Engineer: A tryptophan in a loop marks this site on the target, a VapC family toxin from a bacterial type II toxin-antitoxin system.

The target is: MKYLVDTNVCIFLMKNTYPAMTRRFLSMDPSDFYISSVTLYELEYGAEKSKWGERNRNNLMLFLSPFSIIPFDSNDAYYAGKIRNYLEEKGTLIGPYDIQIAAQGLARNMVVLTHNVDEFKRVPDLKTEDWVA

The starting antibody Fv is: VH: DVQLQESGPSLVKPSQTLSLTCSVTGDSITSYDWSWIRKFPGNRLEYMGYVDIDGDTNYNPSLKSRISITRDTSKNQYYLDLNSVTTEDTATYYCANFWGEYWGQGTLVTVSA VL: DIVLTQSPATLSVTPGNSVSLSCRASQSIGKSLHWYQQKSHESPRLLIKAASQLMSGIPSRFSGSGSGTDFTLSINSVETEDFGMYFCQQNFFMLVTFGGGTKLEIK

Co-folded model of the target and the binder:
């Protein structure tokens, strides 16, 4: 099973906010987990913006080291265009970065790991899981 | 330069609480995440836990029911409380920043009747 | 918990020779492995962070390598000041553990 880990879940793991979720991740092979380049952008921004950015950048670098980073490519963009138009027509638009992550989840047949299920469930056929206990 | 110094009792009786202070000079305590580490007789190191810059803590699961790490930003100090000690808690206790760049000198605490 | 296994437990070496110390993790930890030296009656000293990044002020005869589960600390041309304990430490997902240590002693 391939999992695409969203930005908030990455933050929860880096801070061990939910120890039961962290233990579940540790019980699994890190090669099953992927992080979007969009999530990487959001995490890099958070590290730069932090009062103590050097410390947070060290944490980010080590956190990312076992994971595969997936770039947002042209096939992902094709899915993102379809998702955005669908959600606009339904009046249920979600954030632009969430659209891009959802597009990668669909294009690559991945389960999106998120605590923001209400947003991602608006995307048809997207598999989501919430490991926050 | 950042400097750390442990202080507290060198002898604690079983069932009591071991309480240590780490005094930080040369920078604000809010600049780093702060750890307690102990070294047992026989040269085994154990990471006890840390308090982060937001004041949130993360503890070694084997100690979670007994340990508390706190800080006082106005005094530039952080603290270790270890409850219900036994002779197995006899060790040299170190304070350090999370990334291990700065360490105190260490303080030997003996737990004995 | 992530278990770090260091080998050998004791390593005897004649000064001038080179040595390698091993640390193996029970599961993949990426590059979240750090090396410390501790001499008698001193505090631990961080030598290498993130598997291979030599800390400022550490002699260039020290180097680190590895990722995933297998990590190595190398000392090229051991000097008399290098004898002491060496520990690996991991902080993957901020769940910090130490290895059991390797004692480097004069042959």
């Amino acid at each position: 099973m391939k999992y695409l880990v969203d930005t908030n879940v990455c933050i929860f793991l880096m801070k061990n906010t939910y120890p039961a979720m962290t233990r579940r991740f540790l019980s699994m092979d890190p090669s099953d987990f992927y992080i979007s380049s969009v999530t990487l952008y959001e995490l890099e921004y958070g590290a730069e913006k932090s009062k103590w950015g050097e410390r947070n950048r060290n944490n980010l670098m080590l956190f990312l080291s076992p994971f595969s980073i997936i770039p947002f490519d042209s096939n992902d963009a094709y899915y993102a265009g379809k998702i955005r138009n669908y959600l606009e027509e339904k009046g249920t638009l979600i954030g632009p970065y969430d659209i891009q992550i959802a597009a990668q989840g669909l294009a690559r047949n991945m389960v999106v790991l998120t605590h923001n299920v209400d947003e991602f469930k608006r995307v048809p056929d997207l598999k989501t899981e919430d490991w926050v206990a | 330069d950042v400097q750390l110094q442990e202080s507290g009792p060198s002898l604690v009786k079983p069932s009591q609480t071991l309480s240590l202070t780490c005094s930080v000079t040369g920078d604000s305590i809010t600049s780093y995440d702060w750890s307690w580490i102990r070294k047992f007789p026989g040269n085994r190191l154990e990471y006890m836990g840390y308090v982060d810059i937001d004041g949130d803590t993360n503890y070694n699961p084997s100690l979670k029911s007994r340990i508390s790490i706190t800080r006082d930003t106005s005094k530039n100090q952080y603290y270790l409380d270890l409850n219900s000690v036994t002779t197995e808690d006899t060790a040299t206790y170190y304070c350090a920043n999370f990334w291990g760049e700065y360490w105190g000198q260490g303080t030997l605490v003996t737990v004995s009747a | 918990d992530i278990v770090l296994t260091q080998s050998p437990a004791t390593l005897s070496v004649t000064p001038g020779n080179s040595v390698s110390l091993s640390c193996r993790a029970s599961q993949s930890i990426g590059k979240s492995l750090h090396w410390y030296q501790q001499k008698s009656h001193e505090s631990p000293r961080l030598l290498i962070k993130a598997a291979s990044q030599l800390m400022s002020g550490i002699p260039s005869r020290f180097s680190g390598s590895g990722s995933g589960t297998d990590f190595t600390l190398s000392i090229n041309s051991v000097e008399t000041e290098d004898f002491g304990m060496y520990f690996c430490q991991q902080n993957f997902f901020m769940l910090v553990t130490f290895g059991g240590g390797t004692k480097l002693e004069i042959k």

How should I read the results?

Analyst: Structures and binding outcomes alike are computed, not measured. H: and L: mark the antibody's heavy and light chains, numbered sequentially along each. Unprefixed residues, like that tryptophan, Trp52, are the target's.

Engineer: Take leucine in place of H:Ile53, which rests on Arg55, and tyrosine in place of L:Phe93, which lies against Leu13, Thr22, Phe25, Leu26, Phe63 and Phe67. How does this mutant stack up?

Analyst: Roughly level in predicted binding, so the start stays. The leucine rests on Trp52 instead, and the tyrosine keeps the same neighbours, apparently finding room for its hydroxyl.

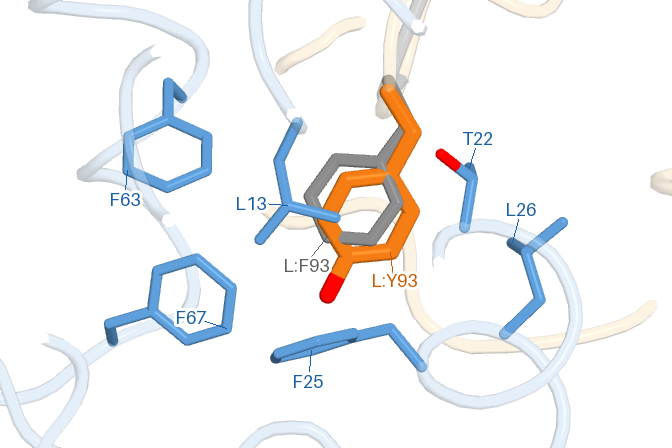
Tyrosine in place of L:Phe93 near Leu13, Leu26 and Phe63, with the old side chain gray, the new orange and the target's residues blue. Throughout, dashed lines are the polar contacts of just the one model drawn; the description keeps to bonds found in a majority of the models.

Engineer: What verdict on leucine in place of H:Ser31, which touches Trp52, with glutamine in place of L:Phe93?

Analyst: Strongly unfavourable in the prediction. No reliable arrangement emerges, but a polar amide plausibly suits that greasy patch poorly.

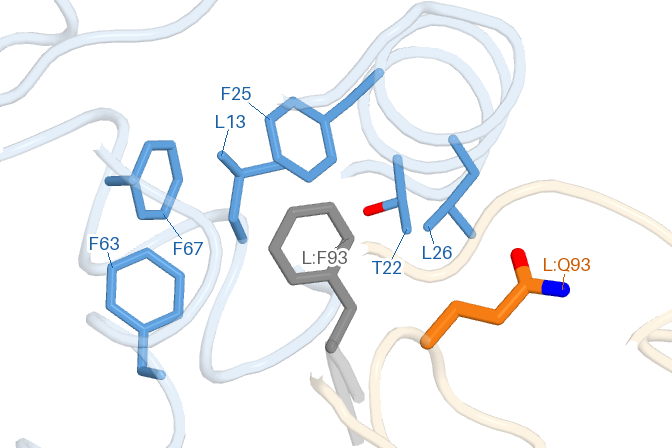
Glutamine in place of L:Phe93, with Leu13, Leu26 and Phe63.

Engineer: Would you prefer tryptophan in place of H:Ile53, with glutamate in place of L:Met94, which touches Met14 and Asn59?

Analyst: No, the start is predicted to bind far better. The mutant's placement is uncertain; added bulk or a buried charge could be responsible.

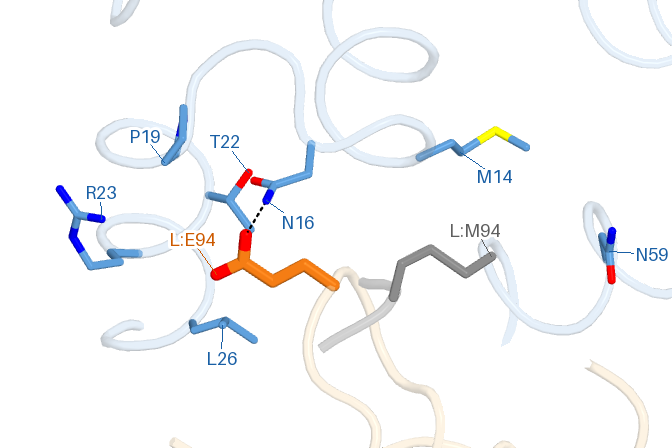
Glutamate in place of L:Met94, with Met14 and Asn59.

Engineer: How does serine in place of H:Ile53 compare, alongside isoleucine in place of L:Ser32, which grazes Leu62 and Ser65?

Analyst: Behind in predicted binding, with no dependable structure. Serine offers less nonpolar surface, and isoleucine may crowd the target helix.

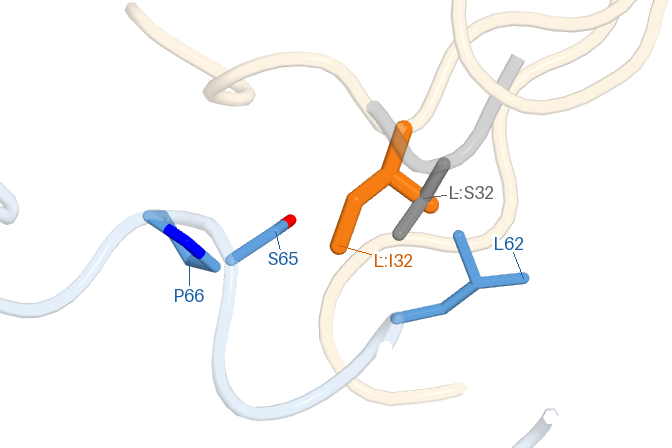
Isoleucine in place of L:Ser32, with Leu62 and Ser65.

Engineer: Your verdict on tyrosine in place of both L:Ser32 and H:Asp33, which forms a salt bridge with Arg55?

Analyst: Predicted binding drops sharply. The geometry is unresolved, but tyrosine cannot replace the aspartate's charge, and either ring may be too large.

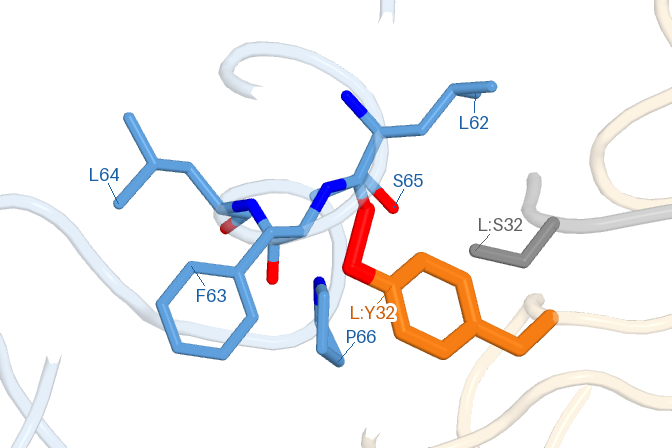
Tyrosine in place of L:Ser32, with Leu62, Ser65 and Pro66.

Engineer: H:Asp56 brushes Lys15, and H:Asn58 hydrogen-bonds to Asn16. Would glutamine in place of the first and aspartate in place of the second be preferred?

Analyst: No, the start is expected to bind better. The model cannot settle this complex. Aspartate lacks asparagine's hydrogen-bond donor, which may matter, as may moving the charge.

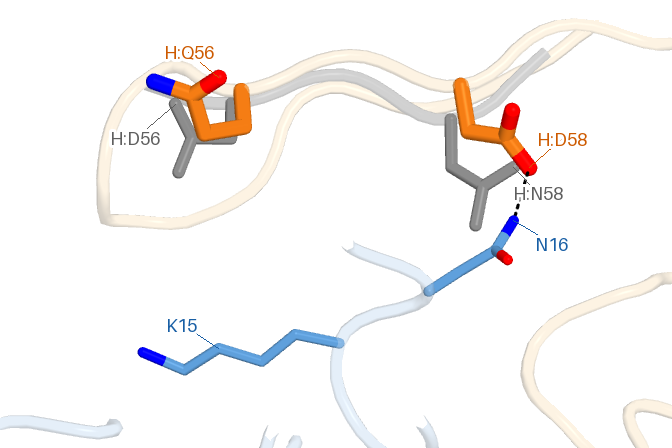
Aspartate in place of H:Asn58 and glutamine in place of H:Asp56, with Lys15 and Asn16.

Engineer: L:Lys31 holds Ser65 through a backbone hydrogen bond, and L:Phe92 touches Leu26 and Pro66. Where do isoleucine in place of the lysine and tryptophan in place of the phenylalanine land?

Analyst: Ahead in predicted binding, making this the best design so far. Isoleucine keeps the bond and meets Met61. Tryptophan additionally reaches Pro30, Phe63 and Phe67, hydrogen-bonding to Phe63's backbone. That fuller fit probably outweighs contacts lost by H:Trp99 and L:Gln27, though the swaps are not separated.

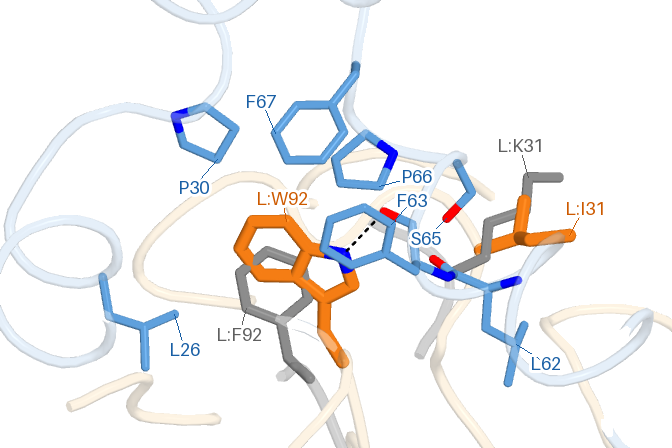
Tryptophan in place of L:Phe92 and isoleucine in place of L:Lys31, with Pro30, Phe63 and Ser65.

Engineer: L:Ser32 now hydrogen-bonds to Leu62's backbone. What verdict on isoleucine in its place, with histidine in place of L:Phe93 on the nonpolar patch?

Analyst: Very unfavourable, as computed, with no trustworthy placement. Crowding and a more polar ring are both plausible causes.

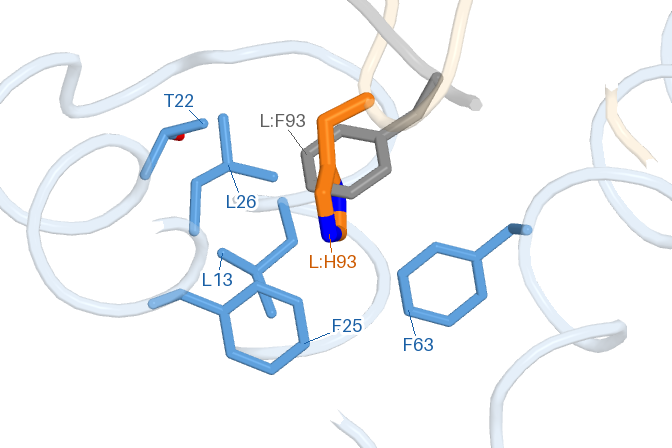
Histidine in place of L:Phe93, with Leu13, Leu26 and Phe63.

Engineer: Would you prefer asparagine in place of H:Ser31, valine in place of H:Ile53 and serine in place of L:Asn91? Currently H:Ser31 skims Trp52, H:Ile53 rests on Trp52 and Arg55, and L:Asn91 skims Leu62.

Analyst: Yes, it is predicted to bind better, and all three carry forward. The contacts are essentially unchanged and do not explain the gain.

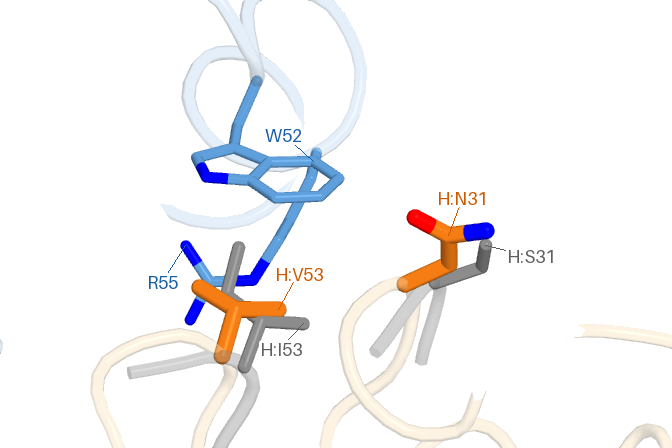
Valine in place of H:Ile53 and asparagine in place of H:Ser31, with Trp52 and Arg55.

Engineer: How do alanine in place of L:Ser32, on Leu62, and leucine in place of L:Phe93, on Leu13, Thr22, Leu26 and Phe63, stack up?

Analyst: Ahead in the prediction, so both join the best design so far. Alanine still touches Leu62 without the hydrogen bond, leucine retains all but Leu13, and L:Ile31 settles against Ser65. Compact nonpolar side chains may seat better here.

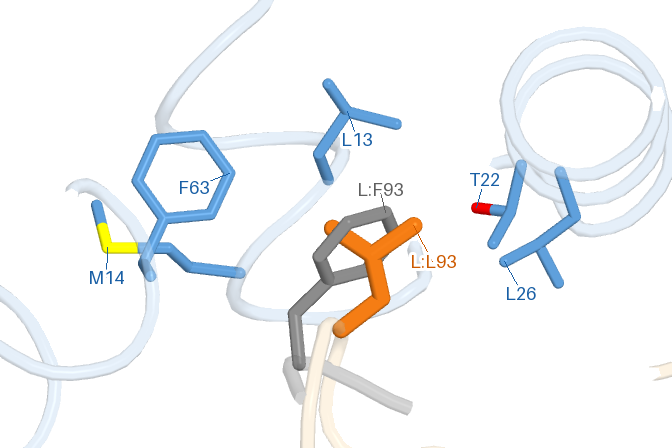
Leucine in place of L:Phe93, with Thr22, Leu26 and Phe63.

Engineer: Your verdict on leucine in place of H:Asn58, Asn16's partner, and glycine in place of L:Ile31, which covers Leu62 and Ser65?

Analyst: Modelled binding falls steeply. Leucine touches Asn16 but cannot hydrogen-bond, and glycine keeps only the backbone bond to Ser65. Either loss could matter.

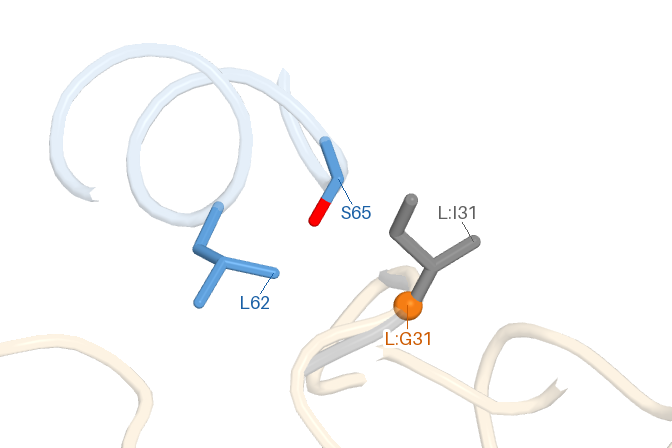
Glycine in place of L:Ile31, with Leu62 and Ser65.

Engineer: Would tyrosine in place of H:Asp33, Arg55's partner, and leucine in place of H:Trp99, which leans on Leu62, be preferred?

Analyst: No, the best design so far is predicted to bind far better. Neither newcomer holds the target consistently. H:Asn31 engages Trp52 and Arg55, apparently too little to replace the salt bridge and ring.

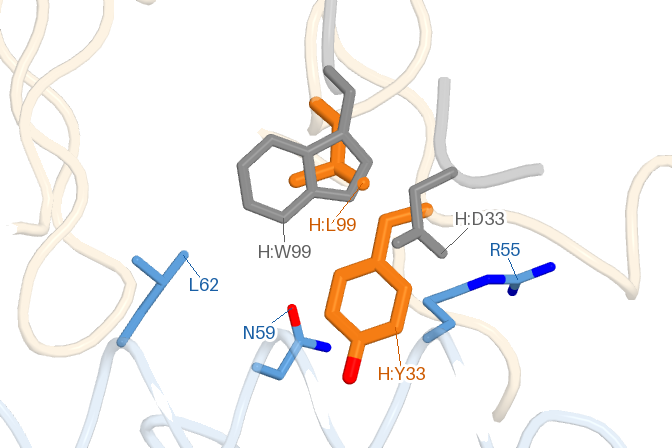
Tyrosine in place of H:Asp33 and leucine in place of H:Trp99, with Arg55 and Leu62.

Engineer: Where does phenylalanine in place of L:Gly30, just beside Ser65 and Pro66, land with tyrosine in place of L:Trp92, Phe63's hydrogen-bond partner?

Analyst: Far behind in predicted binding. Phenylalanine presses on Ser65 and Pro66, while tyrosine keeps only Leu26 and Pro66. The antibody shifts, gaining some contacts but losing the bonds to Phe63 and Ser65 and H:Asp33's salt bridge, which probably costs more.

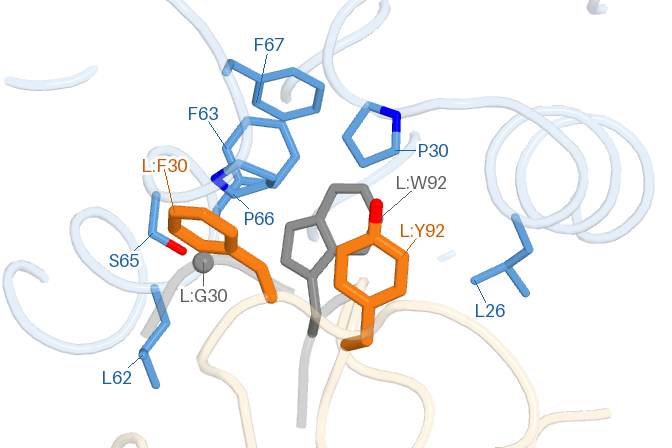
Tyrosine in place of L:Trp92 and phenylalanine in place of L:Gly30, with Phe63, Ser65 and Pro66.

Engineer: What verdict on threonine in place of H:Asn58, bonded to Asn16, and tryptophan in place of L:His34, which grazes Leu62?

Analyst: Unfavourable; predicted binding goes down. Tryptophan lies against Leu62, but threonine, perhaps too short, loses Asn16.

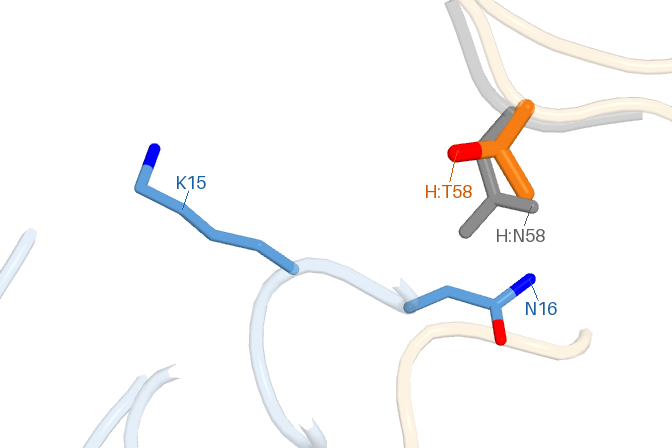
Threonine in place of H:Asn58, with Lys15 and Asn16.

Engineer: Would you prefer arginine in place of H:Val53, on Trp52 and Arg55, with phenylalanine in place of L:Leu95, on Thr22 and Leu26?

Analyst: No, it is expected to bind less well. Arginine only brushes its neighbours, phenylalanine loses Thr22, and H:Asp54's salt bridge to Lys15 disappears. Repulsion from Arg55 may contribute.

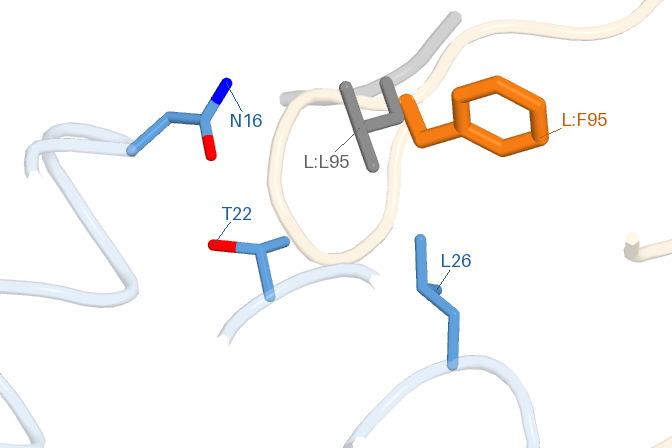
Phenylalanine in place of L:Leu95, with Thr22 and Leu26.

Engineer: How do arginine in place of L:Gly30, near Pro66, and glutamine in place of L:Leu95, against Thr22 and Leu26, compare?

Analyst: Far behind, as modelled. Arginine hydrogen-bonds to Ser68 and Pro66's backbone, and glutamine keeps leucine's neighbours. Yet L:Ile31's backbone bond and L:Ala32's contact vanish, suggesting the loop is displaced. Glutamine may also suit Leu26 poorly.

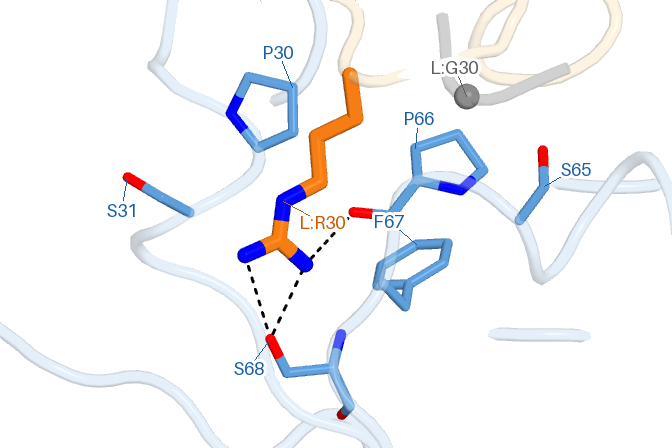
Arginine in place of L:Gly30, with Pro66 and Ser68.

Engineer: Your verdict on methionine in place of L:Ile31, on Leu62 and Ser65, and valine in place of L:Ala50, which skims Leu62?

Analyst: Predicted binding goes down. Valine reaches Met61 and Leu62, while methionine keeps Ser65 but loses Leu62. Branched isoleucine may fit that spot better.

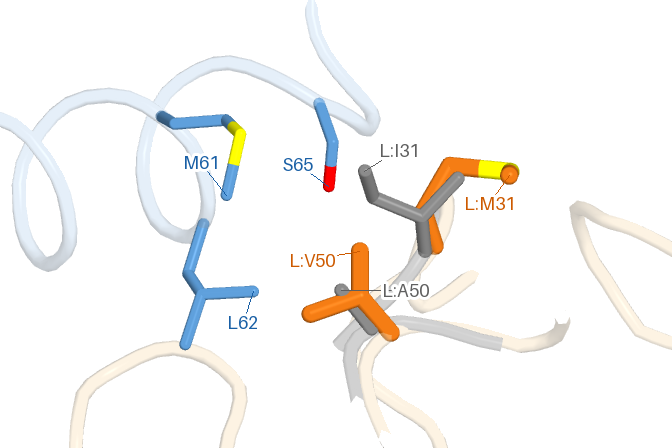
Methionine in place of L:Ile31 and valine in place of L:Ala50, with Met61, Leu62 and Ser65.

Engineer: Which design is best overall?

Analyst: The one carrying H:Asn31, H:Val53, L:Ile31, L:Ala32, L:Ser91, L:Trp92 and L:Leu93. It is predicted to bind far better than the start, with a confidently modelled interface.

Its sequence is: VH: DVQLQESGPSLVKPSQTLSLTCSVTGDSITNYDWSWIRKFPGNRLEYMGYVDVDGDTNYNPSLKSRISITRDTSKNQYYLDLNSVTTEDTATYYCANFWGEYWGQGTLVTVSA VL: DIVLTQSPATLSVTPGNSVSLSCRASQSIGIALHWYQQKSHESPRLLIKAASQLMSGIPSRFSGSGSGTDFTLSINSVETEDFGMYFCQQSWLMLVTFGGGTKLEIK

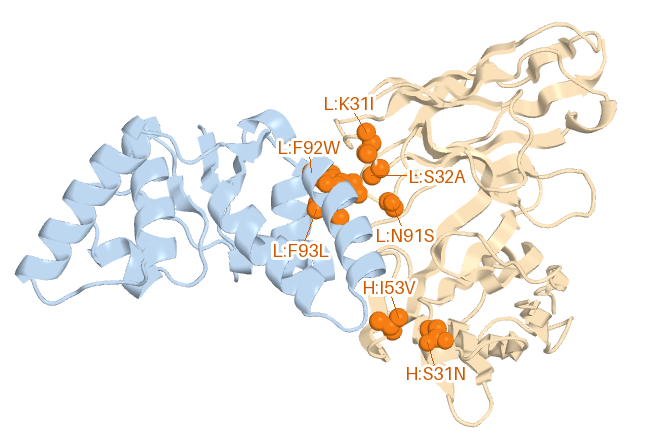
The final complex, with the target pale blue, the binder pale orange and side chains differing from the start as orange spheres.

Engineer: What does this target want from a binder?

Analyst: The predictions favor nonpolar light-chain cover. L:Trp92 spans Leu26, Pro30, Phe63, Pro66 and Phe67 while bonding to Phe63's backbone. L:Leu93 and L:Leu95 cover Thr22 and Leu26. L:Ile31 and small L:Ala32 meet Leu62, as does H:Trp99.

Elsewhere on the heavy chain, they favor matched charges and hydrogen bonds: H:Asp33 for Arg55, H:Asp52, H:Asp54 and H:Asp56 for Lys15, and H:Asn58 for Asn16. Compact H:Val53 sits against Trp52 and Arg55.

Every mutant combines swaps, so individual blame is inferred. Still, the predictions argue against bulk at L:Gly30 or L:Ala32, glutamine or histidine at L:Leu93, polar or charged replacements for L:Met94 or L:Leu95, and giving up H:Asp33 or H:Asn58.